Engineer: A methionine sits on a helix at this site, with several arginines in the surrounding patch. The target is aspartate decarboxylase from Fluviicola, and the binder is a nanobody.

Target sequence: MINLLKSKIQELVVSESSLDYPGSISLPIELIRMANLTEFEQVFVNNKTSGARISTYVVLSKQNGFVSLNGAASHHFKKGDIIHVLSYRMVDEAEAPRFRPTLVRANDKNEVIEAIPYFI

Starting nanobody: QVQLQESGGGLVQPGGSLRLSCAASGSLDDDYQVGWYRQVPGKERELVATIVGGTYTAFADSARGRFTISRGNAKNTVYLQMNNLKPEDTAVYYCWSWDRRYQIYSTWGQGTQVTVSS

The two are predicted to dock like this:
Amino acid sequence: MINLLKSKIQELVVSESSLDYPGSISLPIELIRMANLTEFEQVFVNNKTSGARISTYVVLSKQNGFVSLNGAASHHFKKGDIIHVLSYRMVDEAEAPRFRPTLVRANDKNEVIEAIPYFI
Amino acid sequence: QVQLQESGGGLVQPGGSLRLSCAASGSLDDDYQVGWYRQVPGKERELVATIVGGTYTAFADSARGRFTISRGNAKNTVYLQMNNLKPEDTAVYYCWSWDRRYQIYSTWGQGTQVTVSS
Repeated sequence: MINLLKSKIQELVVSESSLDYPGSISLPIELIRMANLTEFEQVFVNNKTSGARISTYVVLSKQNGFVSLNGAASHHFKKGDIIHVLSYRMVDEAEAPRFRPTLVRANDKNEVIEAIPYFI
Repeated sequence: QVQLQESGGGLVQPGGSLRLSCAASGSLDDDYQVGWYRQVPGKERELVATIVGGTYTAFADSARGRFTISRGNAKNTVYLQMNNLKPEDTAVYYCWSWDRRYQIYSTWGQGTQVTVSS
């Protein structure tokens, strides 16, 4: 078993950063489903703007296009930052050559504009 | 591995409509993602539309508002409804699917030609 990239969401724009909520990243249901994620799934969040990287978990945002970093995670992010969200899974080494990550790209409104197998 | 067959392409005038169909050799349950891509000669394939779970969709900006994607009820078919067609929509259209539970690479369909010309 090896740990491979499961999903990557590129180019999300942070809508809000708030200390006063439980630590998480809030994502709209469309992003969660298109990126093959599940509520409470562990993810890494890379801040392309600042270079910060954190680990947190996914919660559902009730607003379309609204992406927020909550709790202690908020110390590393601010509104307008550009982020990537990554998820990993354990894959049997025998299956690894055929395994493909899900790649999702978003526009500046956090709408999905591409959702494909990551073909290298 | 699911096999795919596209149909519904053809010649149409600008402003016209076409409905493309993608028939799968097996059942496409809610864990499958199905997409339509197109290729203009000399360019790479580009996303047109995709659907997950019967309701979650994404569209290229060039298709948004003009095209819709849908699944047949409890069937192995996905449709791309293309309205208000423009000459720049001329391409070979490919259906594509994969089972997202396993994330194992899948193959494309053979393609159907869409030509928009007056």

Analyst: All structures and outcomes here are computed predictions, with no binding measurements behind them. Numbering runs sequentially along each chain, without an antibody scheme.

Engineer: Is the T50K variant, in CDR2, a stronger or weaker binder than the starting design?

Analyst: Much weaker, by prediction. The binder's Thr50 only grazes the target's Met34 and Ala115, and with lysine no reliable complex emerges. A long, charged side chain probably fits poorly beside those nonpolar residues.

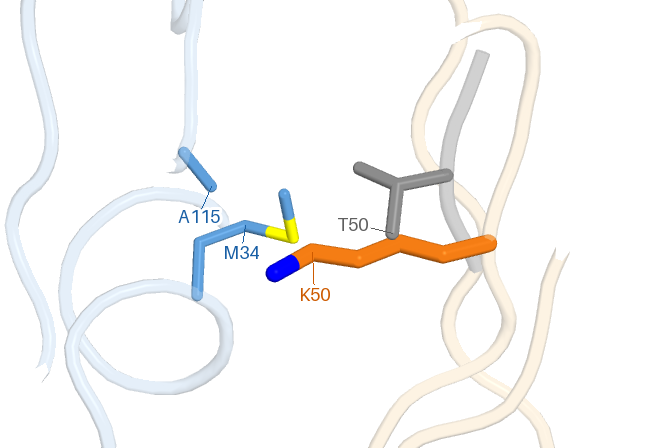
T50K beside target Met34 and Ala115, with the old side chain gray, the new one orange and target residues blue. Dashes in these pictures mark polar contacts in a single prediction; the text goes by what most predictions agree on, which may be fewer bonds.

Engineer: True or false: W98V, in CDR3, changes binding very little.

Analyst: True, as modelled. The binder's Trp98 rests against target Arg100, Thr102 and Pro117, while valine makes no lasting contact. The large ring seems dispensable, but the starting design stays the current lead.

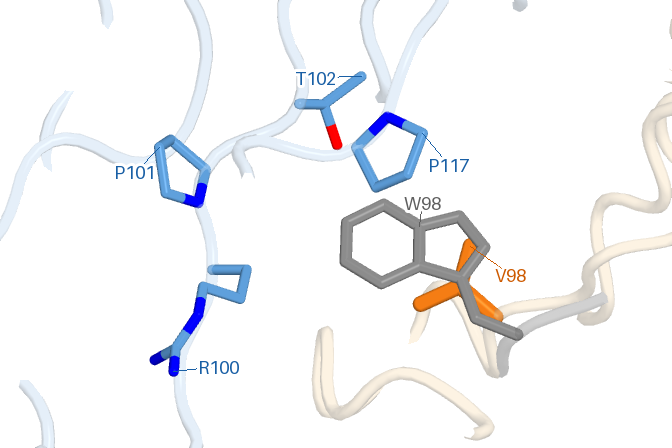
W98V with target Arg100, Pro101, Thr102 and Pro117.

Engineer: Can you tell me whether Y56F with T57E improves or worsens binding?

Analyst: Neither; the prediction is neutral. In CDR2, Phe56 keeps tyrosine's contacts with the target's helical Ile29 and Arg33 and adds Glu30, so the hydroxyl appears unnecessary. Glu57 merely brushes target Glu30 and Met34, where threonine had no firm contact. The pair is not kept.

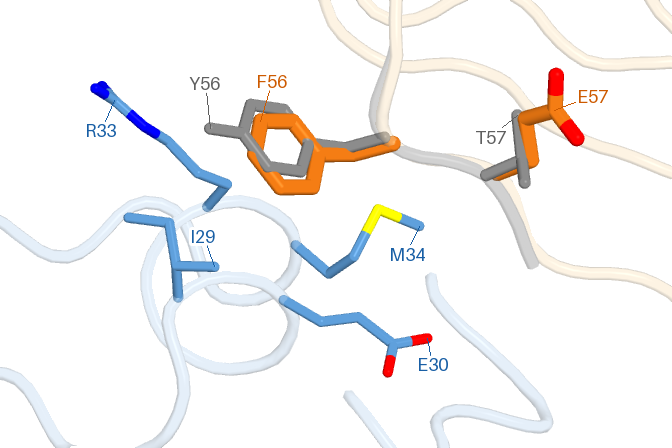
Y56F and T57E with target Ile29, Glu30, Arg33 and Met34.

Engineer: Does combining Y56F, R100T and Y105V damage the interface?

Analyst: No, predicted binding benefits, and this becomes the current lead. Phe56 still lies against target Ile29 and Arg33. In CDR3, Thr100 gives up arginine's hydrogen bonds to the backbone of target Arg33 and Met34 but keeps its backbone bond to target Asn36. Val105 loses target Phe119 yet retains the backbone pairing with target Arg98.

Elsewhere, binder Ala58 reaches target Met34, and binder Arg64 bonds to the backbone of target Val112. Smaller CDR3 side chains may let the nanobody settle better, though no single mutation can be credited.

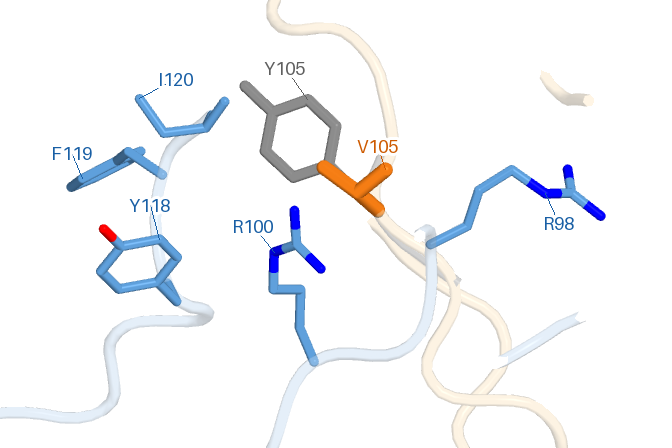
Y105V with target Arg98, Arg100, Tyr118, Phe119 and Ile120.

Engineer: Assess whether Q103K is likely to gain or lose affinity.

Analyst: It is expected to lose a great deal. The binder's Gln103, in CDR3, hydrogen-bonds to target Asn36 and the backbones of Lys6 and Arg100, and lies against Phe99. With lysine, the binder cannot be placed convincingly. An amide both donates and accepts hydrogen bonds, whereas lysine only donates and brings positive charge near the target's basic residues.

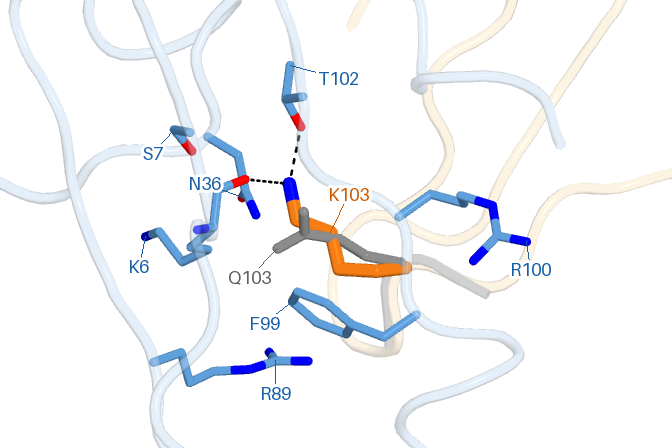
Q103K with target Lys6, Asn36, Arg89, Phe99 and Arg100.

Engineer: Is Q33Y, in CDR1, stronger or weaker than the current lead?

Analyst: Weaker, in the prediction. The binder's Gln33 just skims target Ala115. Tyrosine bonds to the backbone of target Met34 and presses against that residue and Thr102, but the recently gained contacts of binder Ala58 and Arg64 disappear. The ring may win its contacts by displacing others.

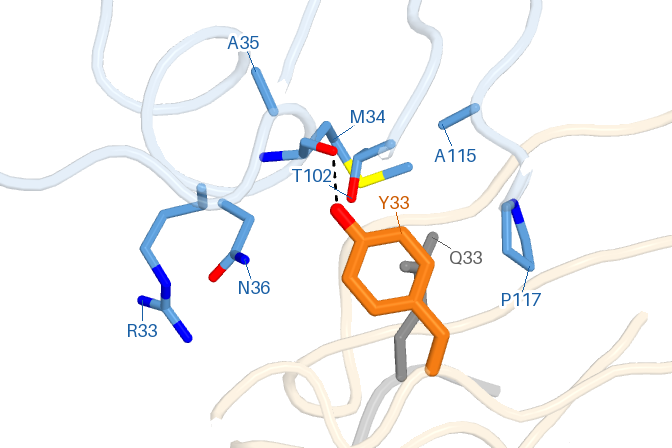
Q33Y with target Met34, Thr102, Ala115 and Pro117.

Engineer: True or false: V105N makes little difference to binding.

Analyst: True, computationally. The binder's Val105 pairs its backbone with target Arg98 and leans on target Arg100, while asparagine only grazes Arg98. The contacts don't explain why that loss is tolerated. Valine stays.

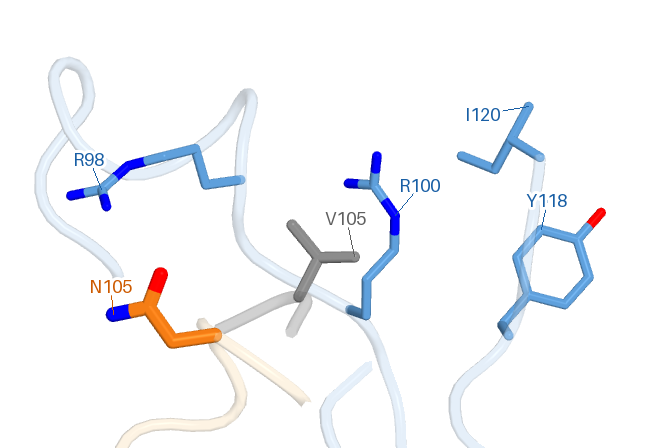
V105N with target Arg98, Arg100, Tyr118 and Ile120.

Engineer: Does I104D with S106P improve or worsen binding?

Analyst: It improves predicted binding, and both CDR3 mutations are carried forward. The binder's Ile104 simply rests against target Arg98; aspartate keeps that contact and adds a salt bridge. Pro106 meets target Pro117, where serine had no stable contact. Charge pairing and a stiffer loop could both help, but their shares cannot be separated.

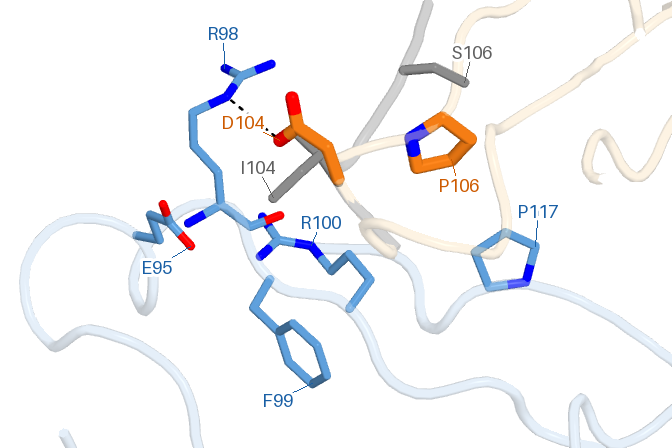
I104D and S106P with target Arg98, Arg100 and Pro117.

Engineer: Would you be able to tell me whether T50I damages the interface?

Analyst: No, modelled binding holds. The binder's Thr50 now sits against target Met34, whereas isoleucine touches Met34 and Ala115 only lightly, and neighboring contacts reshuffle. Unlike lysine, a compact, uncharged replacement seems acceptable. With no gain, threonine remains.

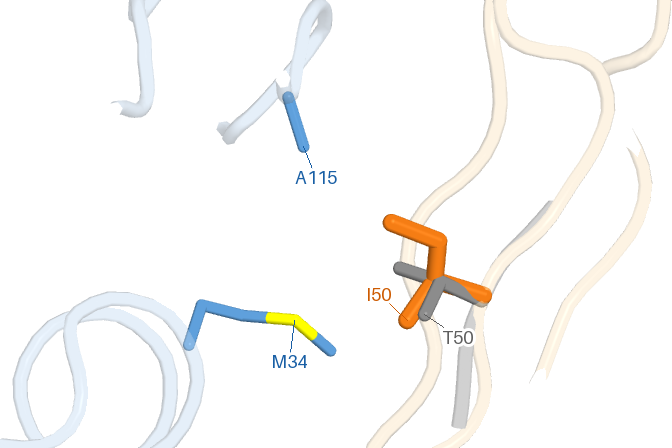
T50I with target Met34 and Ala115.

Engineer: Assess whether Q103S gains or loses affinity.

Analyst: A large loss is predicted. In the current lead, Gln103 bonds to target Arg89 and the backbones of Lys6 and Arg100; the serine variant yields no dependable binding arrangement. Serine is probably too short to span these partners. Taken with lysine, this suggests that both reach and amide chemistry matter.

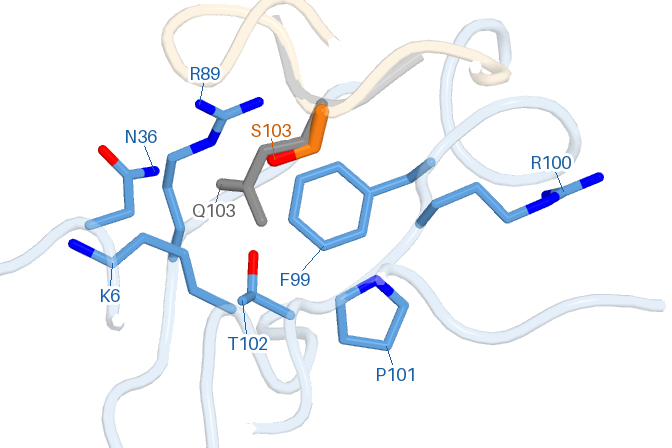
Q103S with target Lys6, Arg89, Phe99 and Arg100.

Engineer: Is W98H a stronger or weaker binder?

Analyst: Stronger, as computed, and it becomes the current lead. Of tryptophan's contacts with target Arg100, Thr102 and Pro117, histidine keeps only Arg100. The binder's framework Tyr37 shifts from target Ile116 to Pro117 and bonds to the Ala115 backbone, a bond binder Gln33 loses. Perhaps the smaller ring makes room while keeping a contact that valine lacked.

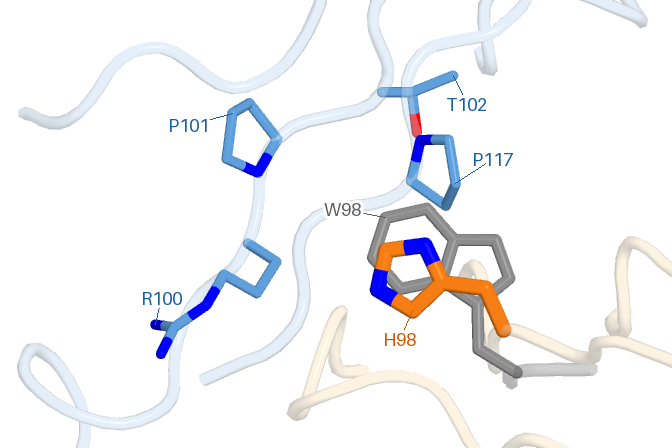
W98H with target Arg100, Pro101, Thr102 and Pro117.

Engineer: True or false: A58N changes binding very little.

Analyst: False; predicted binding deteriorates sharply. The binder's Ala58, in CDR2, nestles against target Met34 and Val112, and with asparagine no trustworthy complex forms. A larger, polar group probably cannot fit this hydrophobic spot.

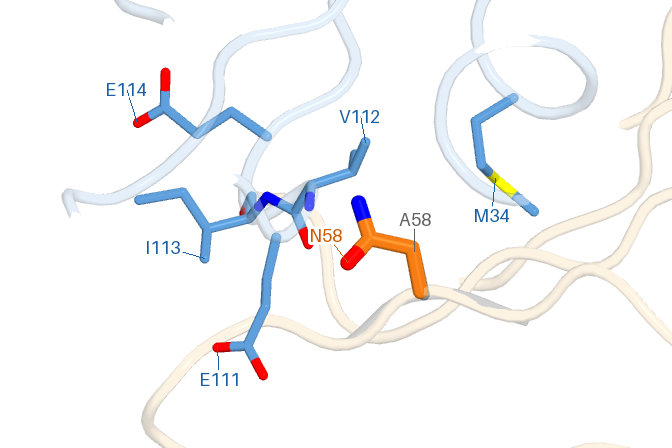
A58N, laid onto the earlier design's pose, with target Met34, Val112 and Glu114.

Engineer: Can you tell me whether Y102T improves or worsens binding?

Analyst: It improves it in the prediction, and joins the current lead. At this CDR3 position, tyrosine and threonine alike only brush target Arg89 and Phe99, so the contacts don't explain the gain.

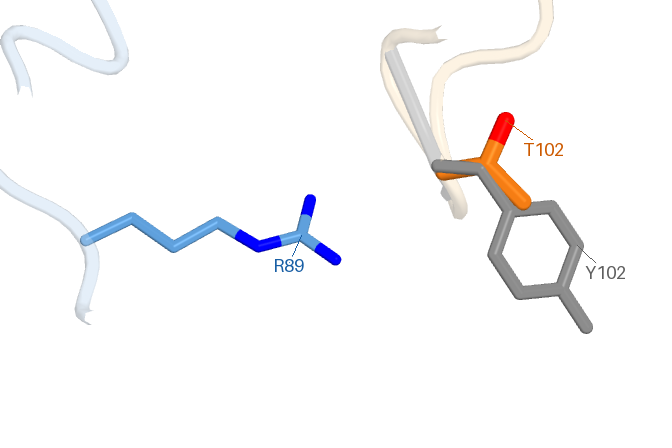
Y102T with target Arg89.

Engineer: Do F56Y, A58G and F59Y together damage the interface?

Analyst: Yes, modelled binding suffers badly. In CDR2, Tyr56 keeps target Ile29 and Glu30 but loses Arg33. Gly58 loses target Met34 and only skims Val112, while Tyr59, like phenylalanine, makes only glancing contact. Binder Tyr37 also loses its bond to target Ala115. Since tyrosine at 56 was tolerated earlier, the missing alanine methyl is a plausible cause, though it is not isolated.

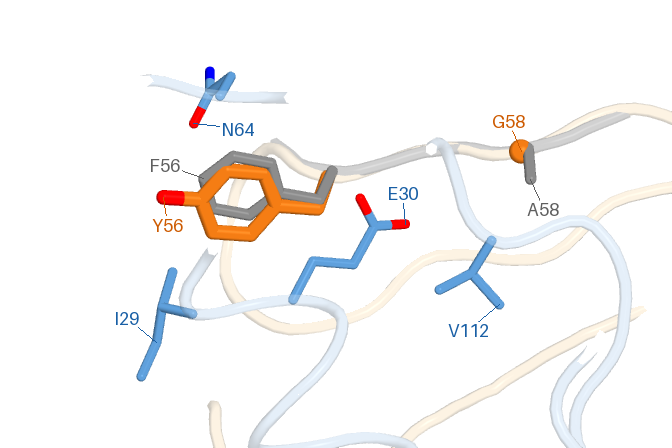
F56Y and A58G, with the old binder laid onto the new pose, near target Ile29, Glu30 and Val112.

Engineer: Assess whether V52T with F56I is likely to gain or lose affinity.

Analyst: It is predicted to lose heavily. The binder's Val52 covers target Arg33 and Met34, and Phe56 covers Ile29, Glu30 and Arg33. Neither replacement holds a contact, and the nanobody shifts position. Making one side chain polar and removing the other's flat ring probably loosens CDR2 from the helix; either could dominate.

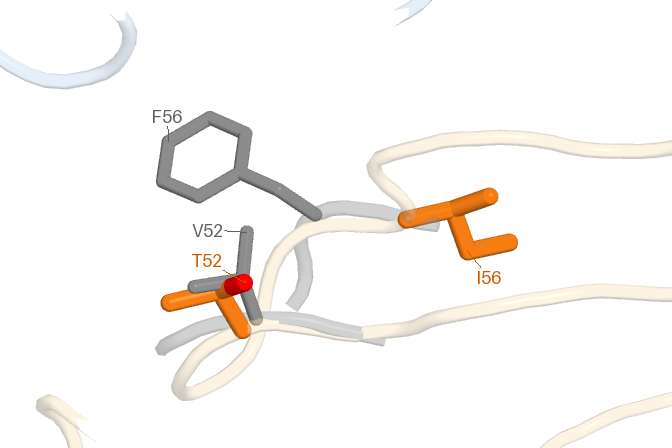
V52T and F56I, with the old binder laid onto the new pose and no target residue close enough to draw.

Engineer: Is T102Q with D104L stronger or weaker than the current lead?

Analyst: Weaker, by prediction. Binder Gln102 grazes target Arg89 and Phe99 as threonine does. Leu104 touches target Arg98 but cannot form aspartate's salt bridge, and binder Gln103 trades a bond to the target's Arg100 backbone for one to target Thr102. The lost charge pair is a likely contributor, though the mutations come together. Neither is kept.

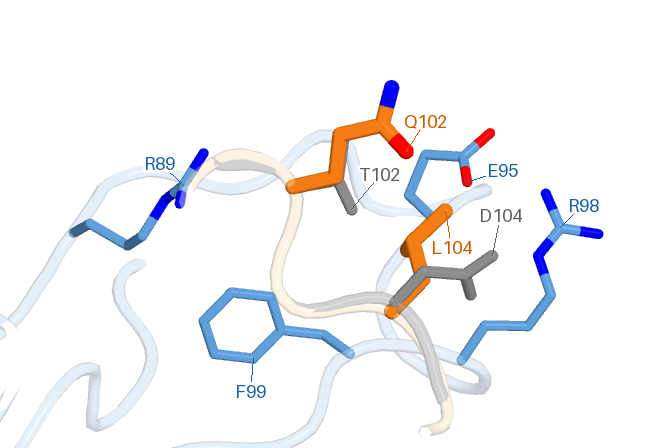
T102Q and D104L with target Arg89, Glu95, Arg98 and Phe99.

Engineer: Which design comes out best overall?

Analyst: The one carrying Y56F, W98H, R100T, Y102T, I104D, Y105V and S106P. It is predicted to bind far better than the start, with a confidently modelled interface.

Final nanobody: QVQLQESGGGLVQPGGSLRLSCAASGSLDDDYQVGWYRQVPGKERELVATIVGGTFTAFADSARGRFTISRGNAKNTVYLQMNNLKPEDTAVYYCWSHDTRTQDVPTWGQGTQVTVSS

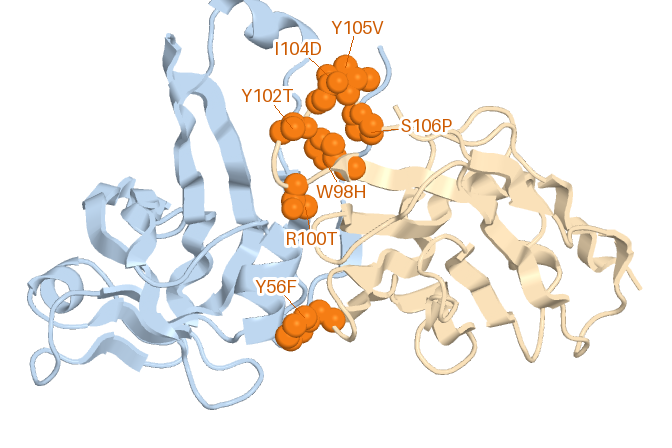
The whole final complex, with the target pale blue, the binder pale orange and side chains that differ from the start as orange spheres.

Engineer: What does this target want from a binder?

Analyst: The predictions favor a polar CDR3 anchor and a snug, nonpolar CDR2. The anchor is Gln103, bonding to target Arg89 and the backbones of Lys6 and Arg100. Beside it, they favor Asp104 opposite target Arg98, while binder Thr100, Arg101 and Val105 supply backbone hydrogen bonds. Histidine at binder position 98 and threonine at 102 do better than the larger aromatics they replace.

In CDR2, they favor Val52 and an aromatic ring at 56 against the target helix, Ala58 against target Met34 and Val112, and a compact, uncharged residue at 50. Framework Tyr37, Arg45, Leu47 and Trp108 line the target's stretch from Glu114 to Phe119.

They argue against lysine at binder position 50, lysine or serine at 103, tyrosine at 33 and asparagine at 58. Glycine at 58, threonine at 52, isoleucine at 56 and leucine at 104 are also suspect, though each appears only in combination.